How does a nanobody grip a helical surface that mixes nonpolar side chains with charges of both signs? The ATP-cone domain of the transcriptional repressor NrdR from Koribacter versatilis poses this problem.

Target sequence: YMVVKKDGRRERFDRQKVLNGLMRACEKRPVSIGKLEAIVNEAETFVIDSPERERRTSEIGQLIMEHLKKYDKVAYVRFASVYLDFKDVRE

Starting nanobody: QVQLQESGGGLVQAGGSLRLSCAASGRNFRNQIMGWYRQAPGKERELVATILNPEFIVYADSVRGRFTIARDNAKNTVYLQMNSLNPEDTAVYYCNAQIFDAASGRFYEYWGQGTQVTVSS

The site offers valines V74, V77 and V82 among basic R24, K73 and R78 and acidic E27 and D85. Numbering runs sequentially along each chain, without an antibody scheme. All structures and binding effects here are computed, not measured. Each candidate is compared with the parent, the best design so far, and every substitution is in the binder.

## Candidate 1

What do V58Q, Q98E and F107E do? In CDR2, V58 touches the target's K73, Y76 and V77. In CDR3, Q98 hydrogen-bonds to R78, and F107 lies against R24, R78 and V82.

Result: The candidate ranks far lower, with no reliable pose. Making two nonpolar contact residues polar may cost more than glutamates can recover near the arginines.

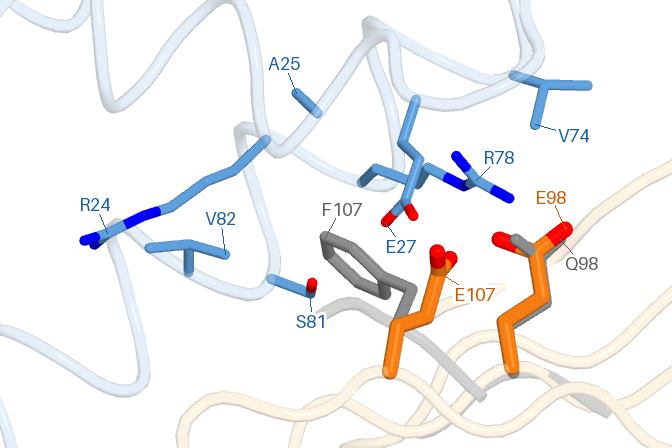
F107E and Q98E laid onto the parent's pose near R24, R78 and V82, with old side chains gray, new ones orange and target residues blue. Only one of the repeated predictions is pictured each time, with dashes for its possible hydrogen bonds; a bond that most other predictions lack is treated as absent in the text.

## Candidate 2

How do F56I and Q98T fare? F56 in CDR2 touches the target's M65, A80 and L84, while Q98 bonds to R78.

Result: The pair is predicted to strengthen binding and becomes the parent. I56 meets Y76, V77 and L84, T98 only grazes R78, and binder N31 gains a hydrogen bond to the S81 backbone. Isoleucine may sit well against this helix, though neither substitution is isolated.

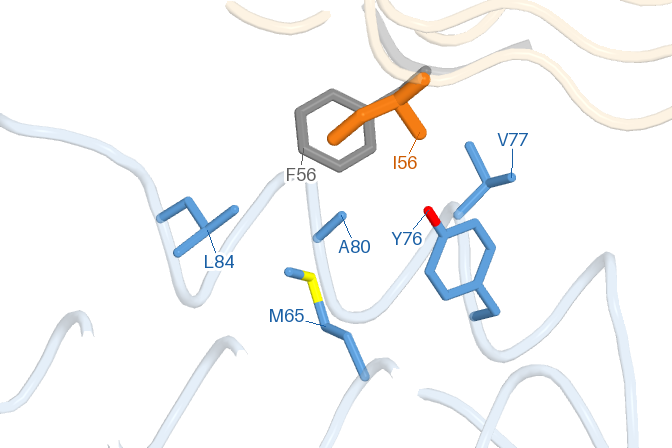
F56I with target M65, Y76, V77, A80 and L84.

## Candidate 3

What follows from I33W, V58G and T98S? I33 in CDR1 covers the target's V77, R78 and S81, V58 touches K73, Y76 and V77, and T98 grazes R78.

Result: Predicted binding weakens sharply, and no dependable pose emerges. Tryptophan may crowd the center of the interface, while glycine removes packing and loosens the backbone.

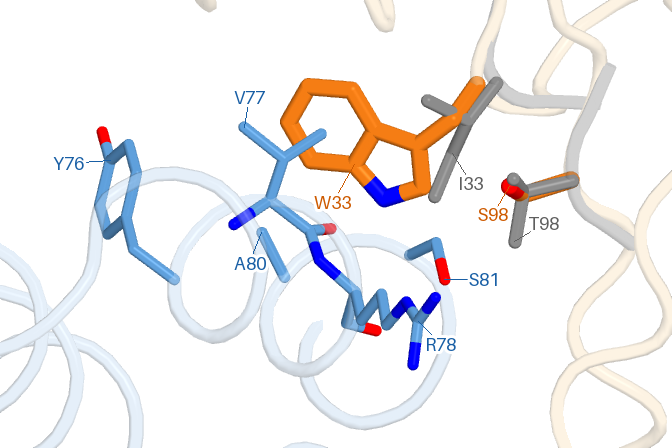
I33W and T98S laid onto the parent's pose near V77, R78 and S81.

## Candidate 4

What about Q32Y, A102R and R106H? Q32 in CDR1 and A102 in CDR3 have no steady contacts, while R106 forms a salt bridge with the target's E27.

Result: This candidate ranks higher and is carried forward. H106 hydrogen-bonds to E27, and Y32 and R102 make no steady contact in this model. Binder T50 gains contact with V77, while N31 loses its bonds to S81 and D85. These contacts do not clearly explain the gain.

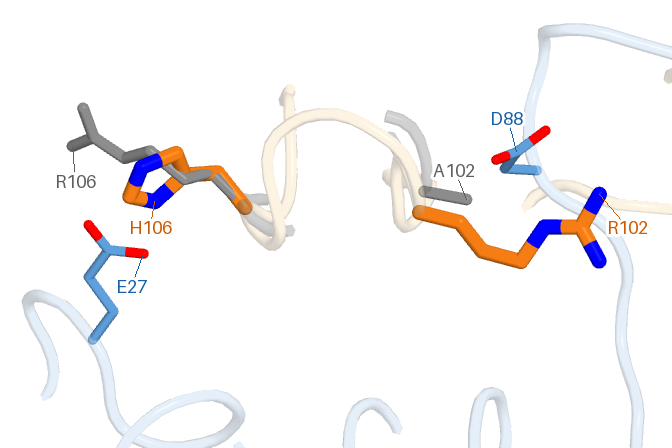
A102R and R106H with target E27 and D88.

## Candidate 5

How do N28I, L52R and D101P compare? L52 in CDR2 rests on the target's A80 and S81, N28 in CDR1 skims E91, and D101 in CDR3 has no steady partner.

Result: The set is predicted to weaken binding. R52 keeps S81 and pairs with D85 but leaves A80, the pose shifts, and binder I56 loses Y76. I28 and P101 make no steady contact. The salt bridge may not repay the disturbed packing.

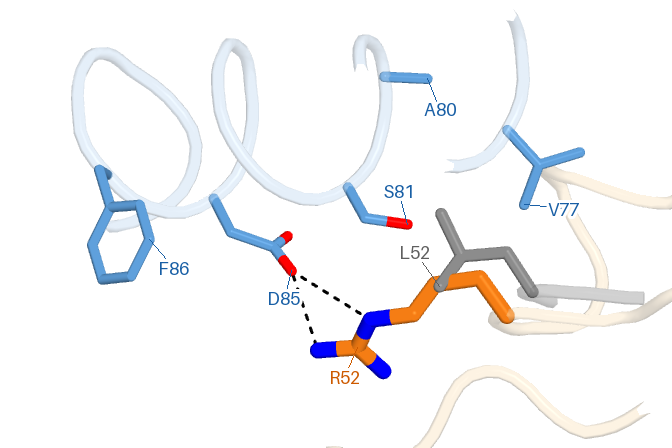
L52R with target A80, S81 and D85.

## Candidate 6

What happens with N31F, L52S and G105R? N31 in CDR1 now hydrogen-bonds to the target's E91, L52 covers A80 and S81, and G105 in CDR3 brushes R24.

Result: The candidate ranks lower. F31 touches D88, and S52 only skims V77. R105 contacts R24 and makes a backbone hydrogen bond, but brings two positive charges together. Binder Y37 gains V74, while T50 loses V77 and F100 loses R24. Repulsion and thinner packing are plausible costs.

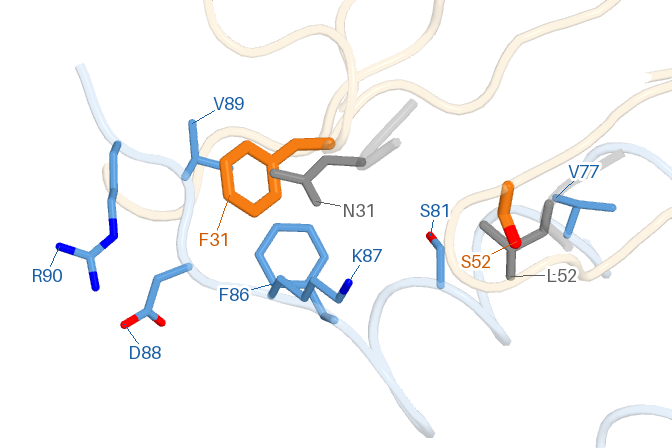
L52S and N31F with target V77, S81 and D88.

## Candidate 7

Where do V58A, F107W and Y108N lead? V58 touches the target's K73, Y76 and V77, F107 touches R24, R78 and V82, and neighboring Y108 has no steady contact.

Result: Predicted binding strengthens, making this the new parent. W107 lies against E27, R78 and V82, hydrogen-bonds to the R24 backbone, and bonds through its own backbone to E27. Binder H106 now also leans on E27. A58 keeps K73 and Y76, N108 stays unengaged, and Y59 loses its backbone bond to K73. Tryptophan's broad ring and NH donor plausibly help, though three residues change together.

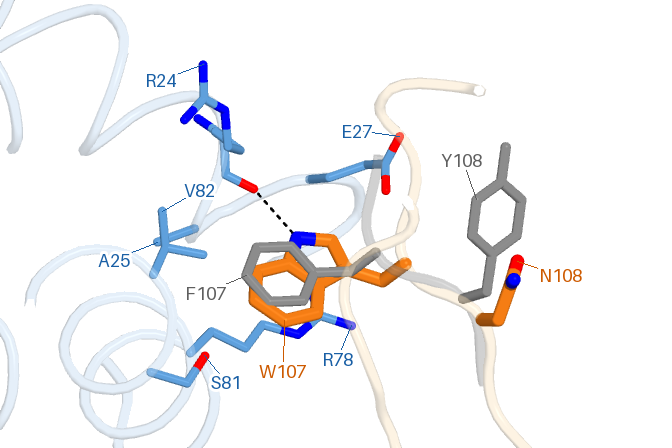
F107W and Y108N with target R24, E27, R78 and V82.

## Candidate 8

What do T50A and T98S change? T50 in CDR2 touches the target's V77, and T98 grazes R78.

Result: The rank is about the same, so the parent stays. A50 makes only faint contact with V77, and S98 has no steady partner. Neither threonine appears to contribute much.

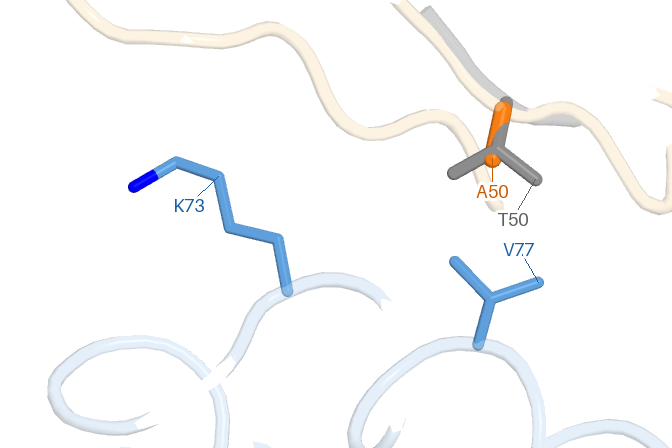
T50A with target K73 and V77.

## Candidate 9

How do R102H and W107V fare? In the current parent, R102 forms a salt bridge with the target's D85, and W107 spans R24, E27, R78 and V82.

Result: The pair ranks far lower, without a credible pose. Valine lacks the ring's reach and hydrogen-bond donor, a likely cost, although the charge at 102 is also largely removed.

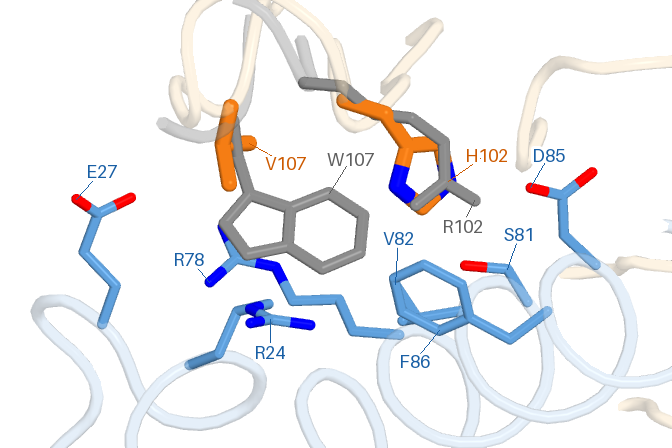
W107V and R102H laid onto the parent's pose near R78, V82 and D85.

## Candidate 10

What comes of I56G, F100L and R102H? I56 now touches the target's Y76, V77 and A80, F100 in CDR3 touches R24 and V82, and R102 pairs with D85.

Result: Binding is predicted to weaken. G56 hardly reaches V77, L100 keeps both partners, and H102 has none. Lost packing at 56 may be responsible. Since a pose survives with R102H here, W107V looks the likelier trouble in candidate 9.

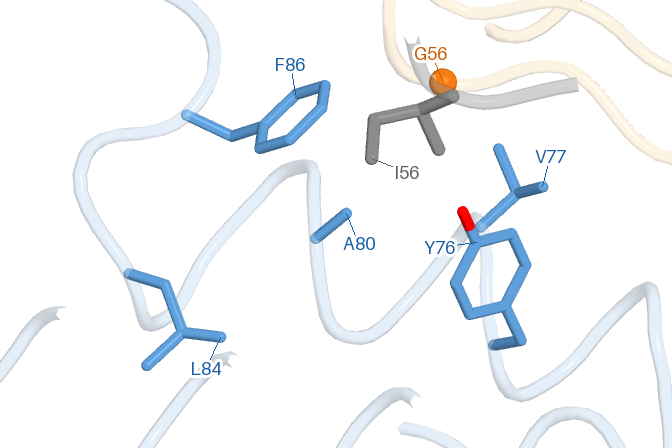
I56G with target Y76, V77 and A80.

## Candidate 11

What do A58Y and E109R do? A58 sits against the target's K73 and Y76, and E109 in CDR3 forms a salt bridge with R78.

Result: They are predicted to weaken binding greatly, and the pose is uncertain. The charge reversal probably sets arginine against R78, and tyrosine may be too bulky at 58.

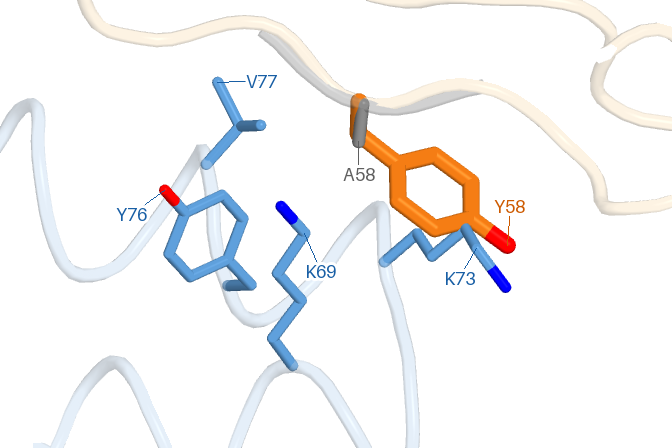
A58Y laid onto the parent's pose near K73, Y76 and V77.

## Candidate 12

How about I33V, L52T and F100V? I33 covers the target's V77, R78 and S81, L52 covers A80 and S81, and F100 covers R24 and V82.

Result: This design ranks far lower. V33 just brushes V77 and S81, T52 moves to V77, and V100 scarcely reaches V82. Binder I56 also loses V77, and W107 loses its packing against E27. Shortening three side chains probably leaves the interface underfilled.

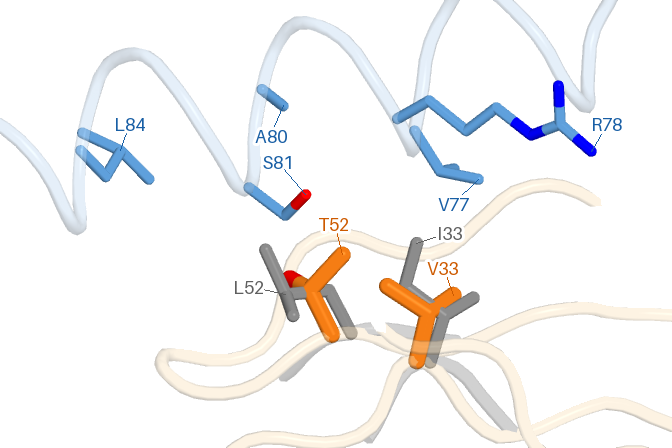
I33V and L52T with target V77, R78, A80 and S81.

## Candidate 13

What is the effect of I56L, A58L and T98E? I56 touches the target's Y76, V77 and A80, A58 touches K73 and Y76, and T98 grazes R78.

Result: The candidate ranks lower. L56 keeps the same partners, L58 adds V77, and E98 pairs with R78. Framework L47 gains K73, but framework D61 loses its salt bridge to that lysine, and T50 loses V77. The larger residue at 58 may displace its neighbors.

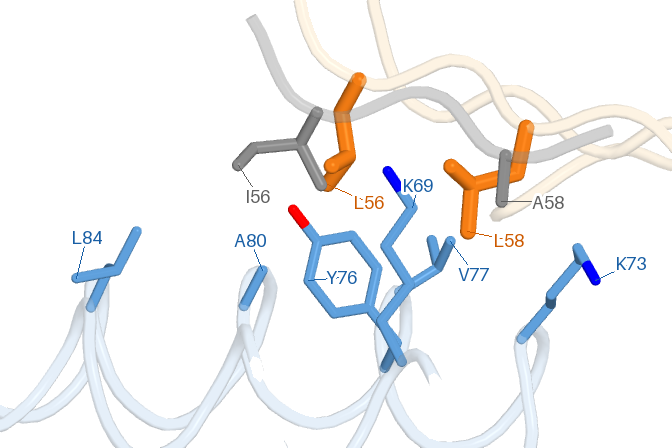
I56L and A58L with target K73, Y76, V77 and A80.

## Candidate 14

What follows from R102M, H106L and W107D? R102 pairs with the target's D85, H106 bonds to E27, and W107 spans R24, E27, R78 and V82.

Result: Predicted binding falls steeply, with no trustworthy pose. Aspartate replaces a broad ring with a negative charge near E27, and the other two side chains give up their polar bonds. All three could contribute.

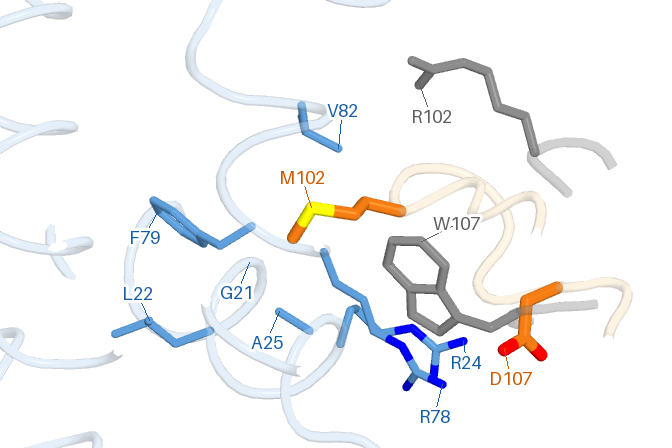
W107D and R102M with target R24, R78 and V82.

## Candidate 15

How do T98E and A103P compare? T98 grazes the target's R78, and A103 in CDR3 has no steady contact.

Result: Predicted binding is essentially unchanged, and the parent is kept. E98 rests against R78 and forms a salt bridge, while P103 stays unengaged. R78 already pairs with binder E109, so a second acid may add little. E98 is thus an unlikely sole cause of the losses in candidates 1 and 13.

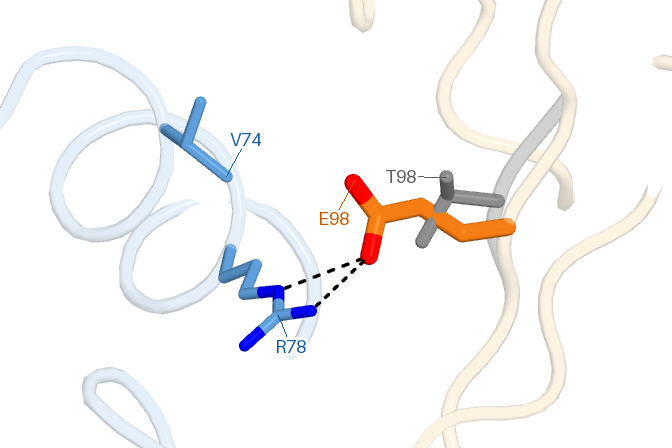
T98E with target V74 and R78.

## Candidate 16

What do L52Y and R102T change? L52 rests on the target's A80 and S81, and R102 pairs with D85.

Result: The candidate ranks level with the parent, which stays. Y52 touches S81, T102 has no steady partner, and binder I56 loses Y76. The D85 salt bridge seems dispensable, unless tyrosine offsets its loss.

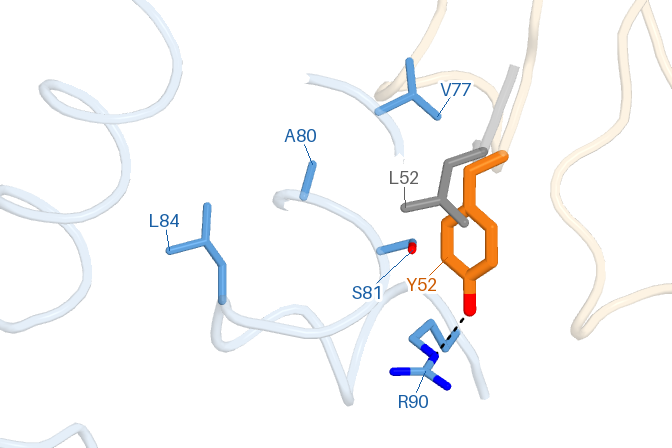
L52Y with target A80, S81 and L84.

## Candidate 17

What happens with N53M and I56Y? N53 in CDR2 skims the target's L84, and I56 touches Y76, V77 and A80.

Result: The rank hardly moves, and the parent remains. M53 still only skims L84, while Y56 reaches M65, A80 and L84, as the original phenylalanine does. Position 56 apparently allows either packing arrangement.

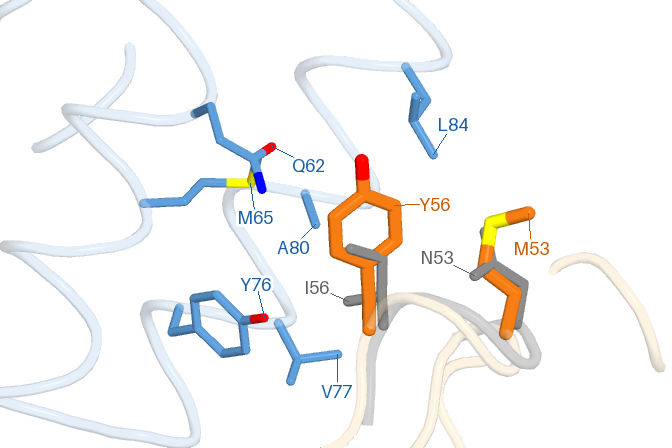
I56Y and N53M with target M65, A80 and L84.

## Candidate 18

How do L52P, A58L and Y59Q fare? L52 covers the target's A80 and S81, A58 touches K73 and Y76, and Y59 in CDR2 brushes K73.

Result: The set ranks far lower. P52 shifts to V77, L58 adds K69 and V77, and Q59 still brushes K73. Binder L47 loses V74, and I56 loses Y76 and V77. Proline may distort CDR2, and leucine at 58 again accompanies lost contacts nearby.

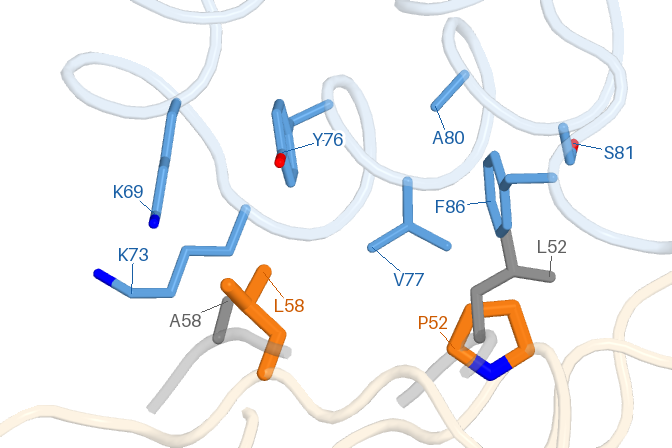
A58L and L52P with target K69, K73, Y76 and V77.

## The best design

Candidate 7 is best overall, ranking far higher than the start with a confidently predicted interface. It carries Q32Y, F56I, V58A, Q98T, A102R, R106H, F107W and Y108N.

Final sequence: QVQLQESGGGLVQAGGSLRLSCAASGRNFRNYIMGWYRQAPGKERELVATILNPEIIAYADSVRGRFTIARDNAKNTVYLQMNSLNPEDTAVYYCNATIFDRASGHWNEYWGQGTQVTVSS

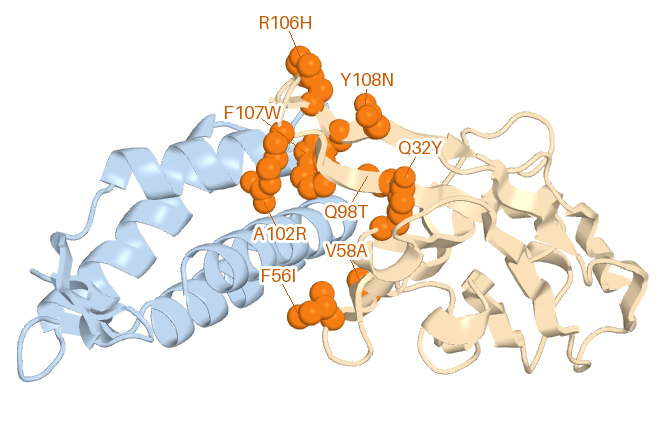
The final complex, with the target pale blue, the binder pale orange and side chains that differ from the start as orange spheres.

## What this target wants

The predictions favor well-fitted nonpolar coverage of the target helix from Y76 to V82, though substitutions made in groups leave individual contributions uncertain. Binder position 33 suits isoleucine, 52 leucine or tyrosine, 56 isoleucine or tyrosine, and 58 a small residue such as alanine. In CDR3, the best design places F100 against R24 and V82, and W107 across E27, R78 and V82 with a hydrogen bond to the R24 backbone.

Around this core, the predictions favor keeping binder D61 opposite K73, E109 opposite R78, and a hydrogen-bonding residue at 106 beside E27. Positions 50, 98 and 102 look more forgiving, and extra salt bridges bring no clear predicted gain. They argue against small or acidic residues at 107, glycine at 56 or 58, bulk at 58, proline at 52, shortening several core side chains together, and positive charges facing the target's R24 or R78.